# Tuning a minibinder against a DUF1492 protein

The target is a DUF1492 domain-containing protein from Eubacteriales, possibly just one domain of the full protein.

Target sequence: MESAILDIIELENEISKDVVELVALKKEIVEVIKQVGNTEYQTLLEERYLCFITWEQIAVDMGYELRYIHKLHGKALEEVKVPASYEGGHEMT

The starting design is an 87-residue minibinder: QSHLERAREYLEKGKEAKEEGDIREALDYLMEALYELAEAGSKRGAIMAPKLTLFVLKGDEEEAREDFDKIVESIEKLLEILEAAAQ

In silico complex, binder last:
């Protein structure tokens, strides 16, 4: 009899934990993308990893060929791994 | 074609891309598989997708190659559970 109230409370706790975890993960993705100094790389990463837009549509949105978008993606990932604390980003050339 | 069938297809494309040496494309296919699993109603798939995203954003290619088979194994197990439940 008492277990029905405990089951409801437990379910609400499980839902809250899932939501908190998902929010925390998405917040961390946002913070990682914010560290990228290049606005164009930021846009690509946001569209792909926060909005889940297809590569074809990202190419349309940004006005580039699909092949170039894939090249930009590689450069954007490299920028994420070398934080934007270096002004200019010329070491990438 | 169902979400589970698309997820299975993306998983296989990810394995193919890895064998061809393109780890970034391989991981991108694994992301597509996880999004299809989330669309199929998998809570675990929905949480695994942003975890894989963070791995892609923070990891390097050498770490990705070392961990790729473990990630595939995790997705495979989830697919097997969901495919069995769908029958």
């Amino acid at each position: 009899m008492e277990s029905a109230i405990l089951d409801i409370i437990e379910l609400e706790n499980e839902i809250s934990k899932d939501v908190v975890e998902l929010v925390a993960l998405k917040k961390e993705i946002v913070e990682v993308i914010k560290q990228v100094g290049n606005t164009e790389y930021q846009t690509l990463l946001e569209e792909r990893y926060l909005c889940f837009i297809t590569w074809e549509q990202i190419a349309v949105d940004m006005g580039y060929e699909l092949r170039y978008i894939h090249k930009l993606h590689g450069k954007a990932l490299e920028e994420v791994k070398v934080p934007a604390s270096y002004e200019g980003g010329h070491e990438m050339t | 074609q169902s979400h589970l069938e698309r997820a299975r297809e993306y998983l296989e494309k990810g394995k193919e891309a890895k064998e061809e040496g393109d780890i970034r494309e391989a991981l991108d296919y694994l992301m597509e598989a996880l999004y299809e699993l989330a669309e199929a109603g998998s809570k675990r798939g929905a949480i695994m997708a942003p975890k894989l995203t963070l791995f892609v954003l923070k990891g390097d290619e050498e770490e990705a190659r070392e961990d790729f088979d473990k990630i595939v194994e995790s997705i495979e197990k989830l697919l097997e559970i969901l495919e069995a439940a769908a029958q």

The binder meets a mostly helical surface with its second and third helices. On helix 2, D28 and E32 form salt bridges with the target's R48, and D28 also hydrogen-bonds to target W55. Binder R24 and Y35 rest against target L77 and F52, respectively.

Helix 3 lays P50, T53, L54, V56 and L57 along a largely hydrophobic strip formed by the target's L25, I29, V32, Y49, L77 and V80. At its edge, binder K51 and K58 pair with target E21 and E28.

Every structure and outcome here is computed, and nothing has been measured. Each round makes a swap or two in the best design so far, called the reference.

## Round 1: T53I

The T53I form of the binder is predicted to grip the target more tightly, and it becomes the reference. Both side chains sit on helix 3 against the target's I29 and Y49, and binder L54 now also reaches target L25. Isoleucine keeps threonine's branch at the beta carbon but trades the hydroxyl for hydrocarbon, which probably suits these oily neighbors.

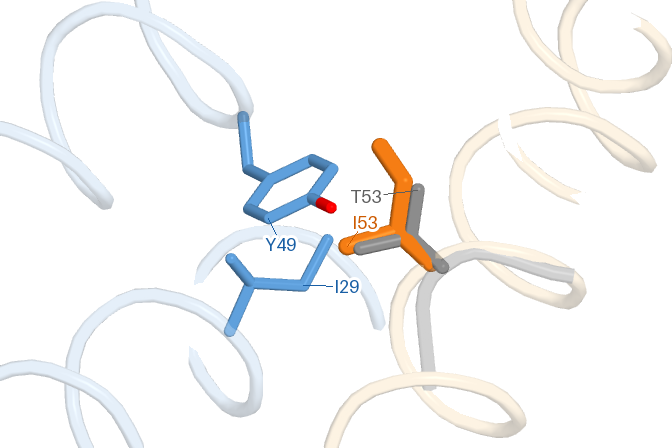
T53I beside target I29 and Y49, with the old side chain in gray, the new one in orange and target residues in blue. Here and below, any dashes link polar atoms that lie close in one sampled model; the text follows the consensus of the predictions, so the two can differ.

## Round 2: D28Q and L57V

Together, D28Q and L57V appear strongly unfavorable to predicted binding, and both are dropped. The variant has no reliable placement on the target. Glutamine removes the charge that binder D28 offers target R48, while valine shortens a side chain that reaches target V32, Y49 and V80. Either could matter, and this round cannot separate them.

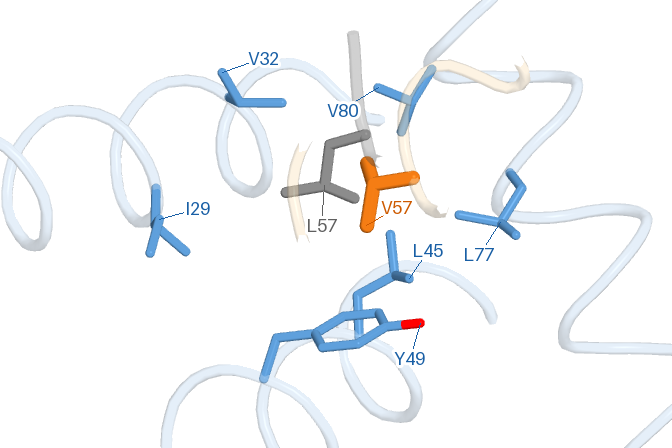
L57V, laid onto the earlier design's pose, among target I29, V32, L45, Y49, L77 and V80.

## Round 3: L57I

For L57I, the computed verdict is heavily destabilizing for binding, so leucine stays. Isoleucine still meets the target's V32 and Y49, but it gives up V80 for I29 and L77, and binder I57's neighbor V56 loses its own contact with L77. The two side chains are isomers, so the likely problem is shape: branching nearer the backbone seems to fit this site poorly.

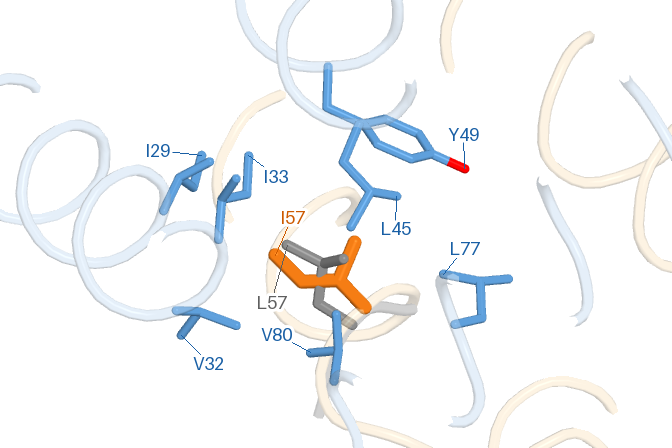
L57I among target I29, V32, I33, L45, Y49, L77 and V80.

## Round 4: I53L

Against the target, the I53L form is predicted to perform far worse than the reference, and it is discarded. Where isoleucine nestles against target I29 and Y49, leucine leaves the binder's position uncertain. With no trustworthy contacts to read, we can only infer that position 53 favors the beta branching that threonine and isoleucine share.

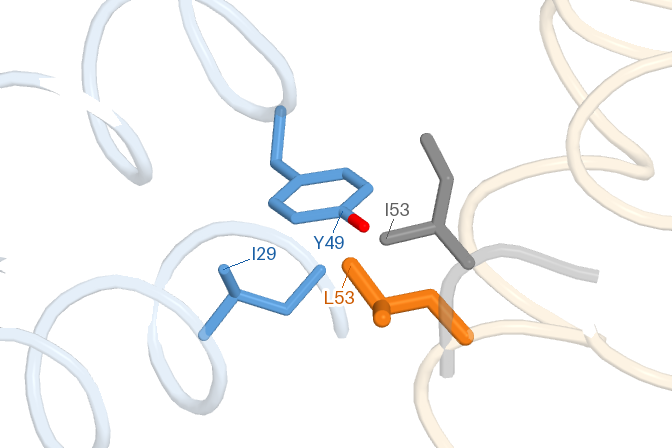
I53L next to target I29 and Y49.

## Round 5: K58V

The K58V form is expected to hold the target about as tightly as the reference, which stays unchanged. Near the end of helix 3, valine keeps lysine's contact with target V32 but cannot make the salt bridge to target E28. That charge pair seems dispensable, as salt bridges competing with water often are.

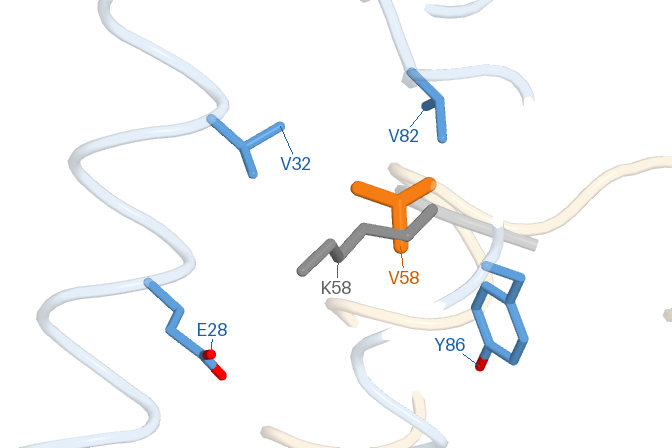
K58V with target E28, V32, V82 and Y86.

## Round 6: D28M

Placed in the reference, D28M looks very unfavorable to modelled binding and is not kept. The binder's aspartate pairs with target R48 and both touches and hydrogen-bonds to W55. Methionine has no charge and is a poor hydrogen-bond partner, and the complex can no longer be modelled with confidence. This suggests that D28 is a polar anchor, which could also account for round 2.

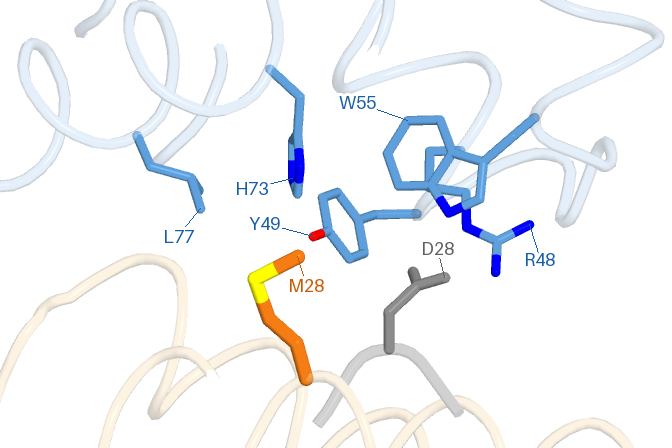
D28M near target R48, Y49, W55, H73 and L77.

## Round 7: A46L and L57Q

The prediction for A46L with L57Q is severe destabilization of binding, and neither goes forward. No dependable binding arrangement emerges. Binder A46 only grazes target L22, so leucine adds bulk at the margin, while glutamine puts a polar amide where L57 meets target V32, Y49 and V80. The latter is a plausible culprit, but the swaps share the result.

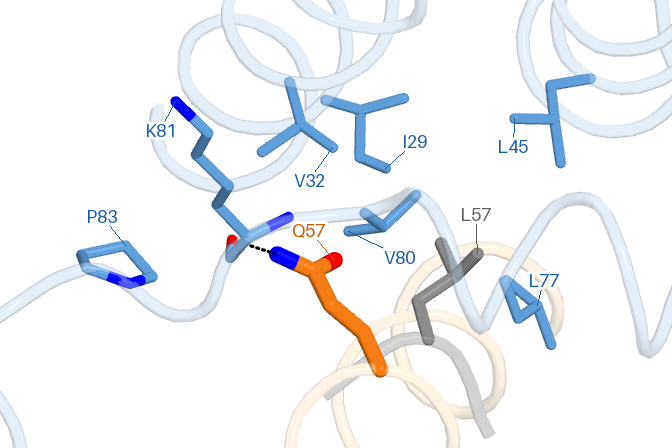
L57Q among target I29, V32, L45, L77, V80, K81 and P83.

## Round 8: E32K

The E32K form fares worse than the reference in the prediction, so glutamate remains. On helix 2, E32 forms a salt bridge with target R48 and leans against F52. Lysine instead brings a positive charge close to that arginine, and repulsion is the likely cost.

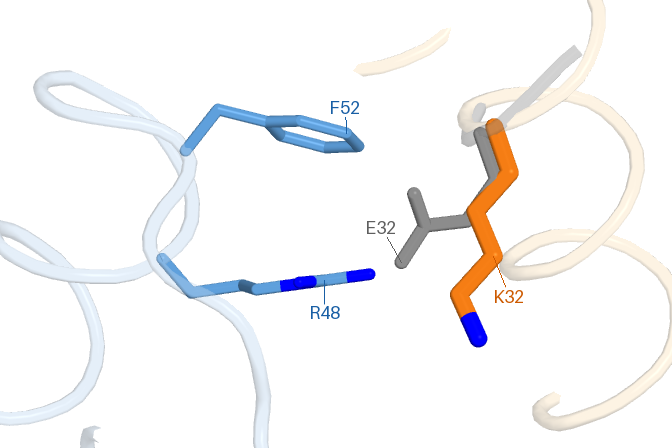
E32K beside target R48 and F52.

## Round 9: I47K and V56I

With I47K and V56I, the binder is predicted to grip more tightly, and both enter the reference. Binder I47 lies against target D18 and L22, whereas lysine forms a salt bridge with D18, a natural match for an acidic neighbor. At position 56, the larger isoleucine keeps target L77 and adds Y49.

The pose also shifts. Binder K58 leaves target E28 and V32 for V82, and binder L54 loses target L25. With so much moving, neither swap can take the credit alone.

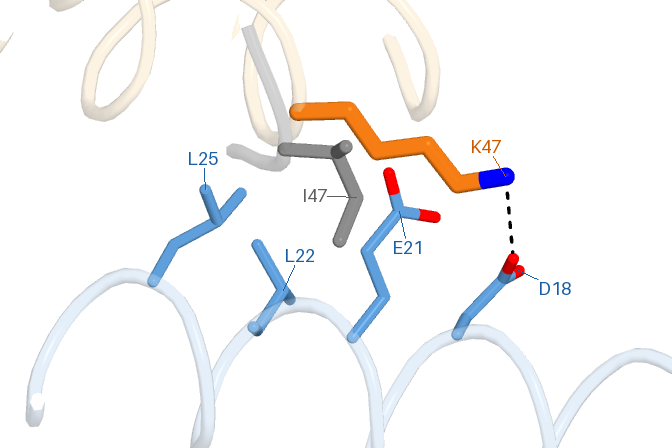
I47K with target D18, E21, L22 and L25.

## Round 10: P50Y

P50Y appears favorable to predicted binding and is carried forward. Proline touches only the target's L25, while tyrosine spreads across L22, L25, K26, I29 and F52. The ring probably covers hydrophobic surface that was going unused, and replacing proline may also steady helix 3.

Elsewhere, binder K58 returns from target V82 to its salt bridge with E28, and binder G59 makes a backbone hydrogen bond to target K81. Binder K51 loses its pairing with target E21.

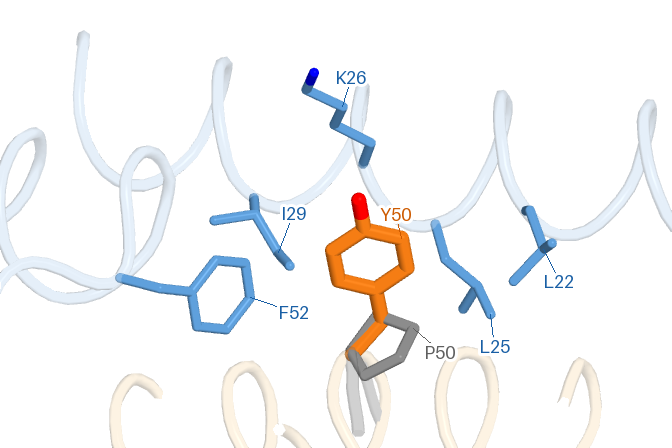
P50Y against target L22, L25, K26, I29 and F52.

## Round 11: E32Y

E32Y comes out roughly neutral for computed binding, and the reference keeps E32. Tyrosine gives up the salt bridge but lies against target R48 and F52 and hydrogen-bonds to the F52 backbone. Binder D28 also gains a hydrogen bond to target Y49. These contacts may offset the loss, suggesting that position 32 can do without a negative charge even though it resists a positive one.

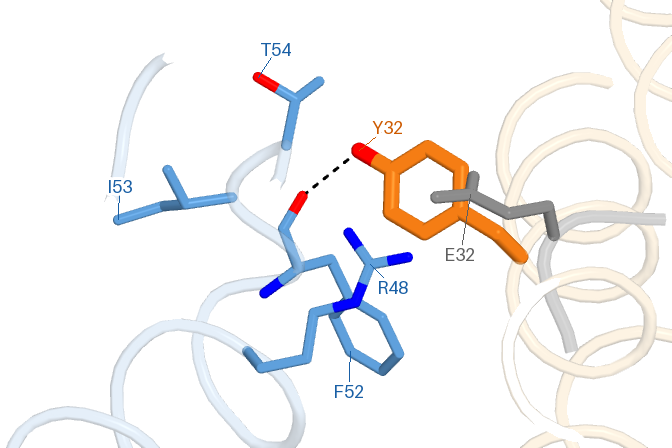
E32Y with the target's R48, F52, I53 and T54.

## Round 12: R24K

The R24K form is predicted to perform on a par with the reference and is not adopted. Both long, positive side chains on helix 2 rest against target H73 and L77, so arginine's particular tip seems unnecessary. Binder K47 loses a contact with target E21 at no apparent cost.

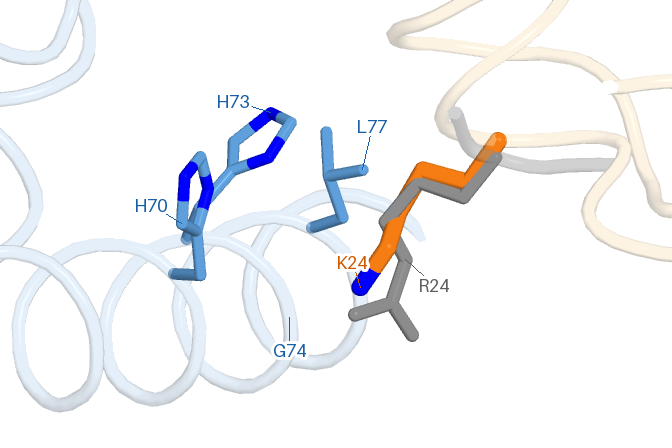
R24K near target H70, H73, G74 and L77.

## Round 13: K43P

The K43P form should, by the prediction, grip about as tightly as the reference, so nothing changes. Binder K43 only brushes target I15, D18 and L22, and proline just skims L22. There is little interface to lose, and proline is often tolerated near the start of a helix, as it is here in helix 3.

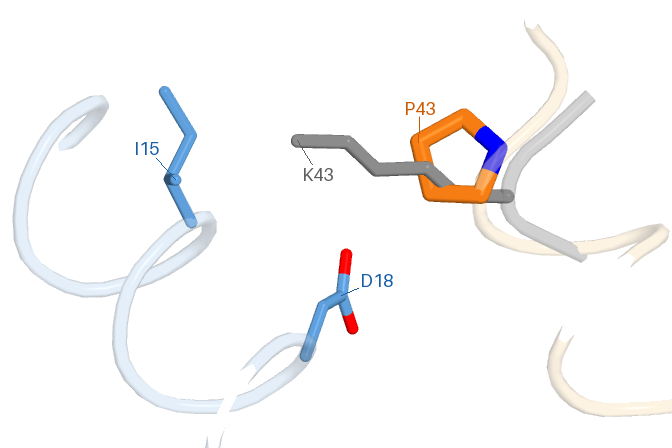
K43P near target I15 and D18.

## Round 14: L54N

L54N looks unfavorable to modelled binding and is set aside. Leucine lies against target E28 and I29, while asparagine keeps I29 and hydrogen-bonds to the backbone of target L25. Binder K43 and L57 pick up target V19 and I29, respectively, but L57 loses target V80 and G59 loses its bond to target K81. A short polar side chain may support this end of the helix less well.

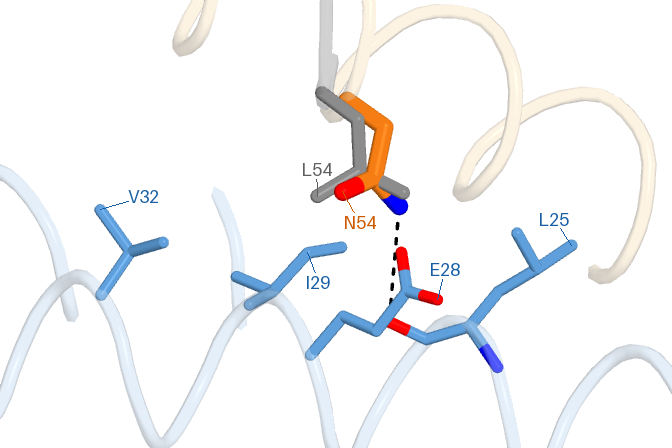
L54N with target L25, E28, I29 and V32.

## Round 15: R24K and L54R

The computed verdict on R24K with L54R is about neutral for binding, and the reference stands. Binder K24 now only grazes target G74, leaving H73 and L77. Binder R54 reaches target L25 and Y86 and forms a salt bridge with E28, which binder K58 relinquishes.

The pose shifts: binder K43 and R44 gain contacts around target D18, V19 and L22, while binder I56 and L57 lose target L77 and V32, respectively. Since R24K alone changes little, arginine seems tolerable at 54, perhaps because its long stem offers hydrocarbon that asparagine lacks.

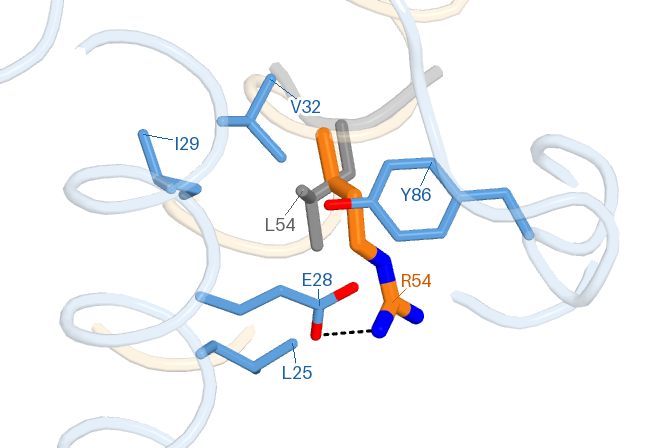
L54R with target L25, E28, I29, V32 and Y86.

## Round 16: I53K

Against the target, the I53K form is predicted to do worse than the reference, so isoleucine stays. Lysine keeps target I29 and Y49 and hydrogen-bonds to the Y49 backbone, but it loses F52, and binder M31 loses target R48. A charged, unbranched chain probably fits this hydrophobic site less snugly.

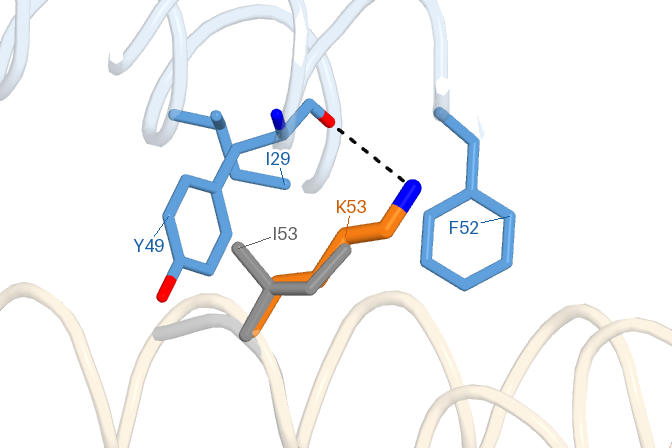
I53K among target I29, Y49 and F52.

## The final design

The best design is the reference from round 10, carrying I47K, P50Y, T53I and V56I. Its predicted binding is far better than the start's, and its interface is modelled with confidence. In this model, binder K47 pairs with target E21 rather than D18.

Final sequence: QSHLERAREYLEKGKEAKEEGDIREALDYLMEALYELAEAGSKRGAKMAYKLILFILKGDEEEAREDFDKIVESIEKLLEILEAAAQ

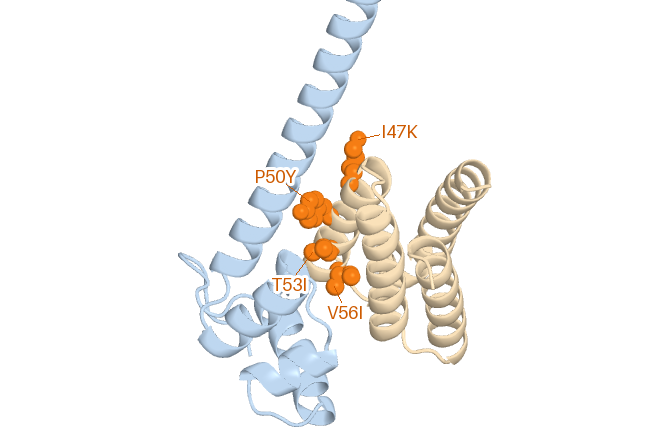
The final complex, with the target in pale blue, the binder in pale orange and side chains that differ from the start as orange spheres.

## What this target wants

The predictions favor a closely fitted hydrophobic face on binder helix 3: tyrosine at 50 spanning target L22 to F52's loop, isoleucine at 53 against target I29 and Y49, and leucine at 57 against target V32, Y49 and V80. Leucine serves at 54, where arginine also seems tolerable. K47 by the target's acidic residues and I56 by its Y49 and L77 are favored as a pair.

On helix 2, they favor aspartate at 28 for target R48 and W55, with glutamate or tyrosine at 32. Binder positions 24, 43 and 58 look more forgiving.

The predictions argue against methionine at 28, a positive charge at 32 or 53, and asparagine at 54. They also warn against treating leucine and isoleucine as interchangeable at 53 and 57, where shape appears to matter as much as hydrophobicity.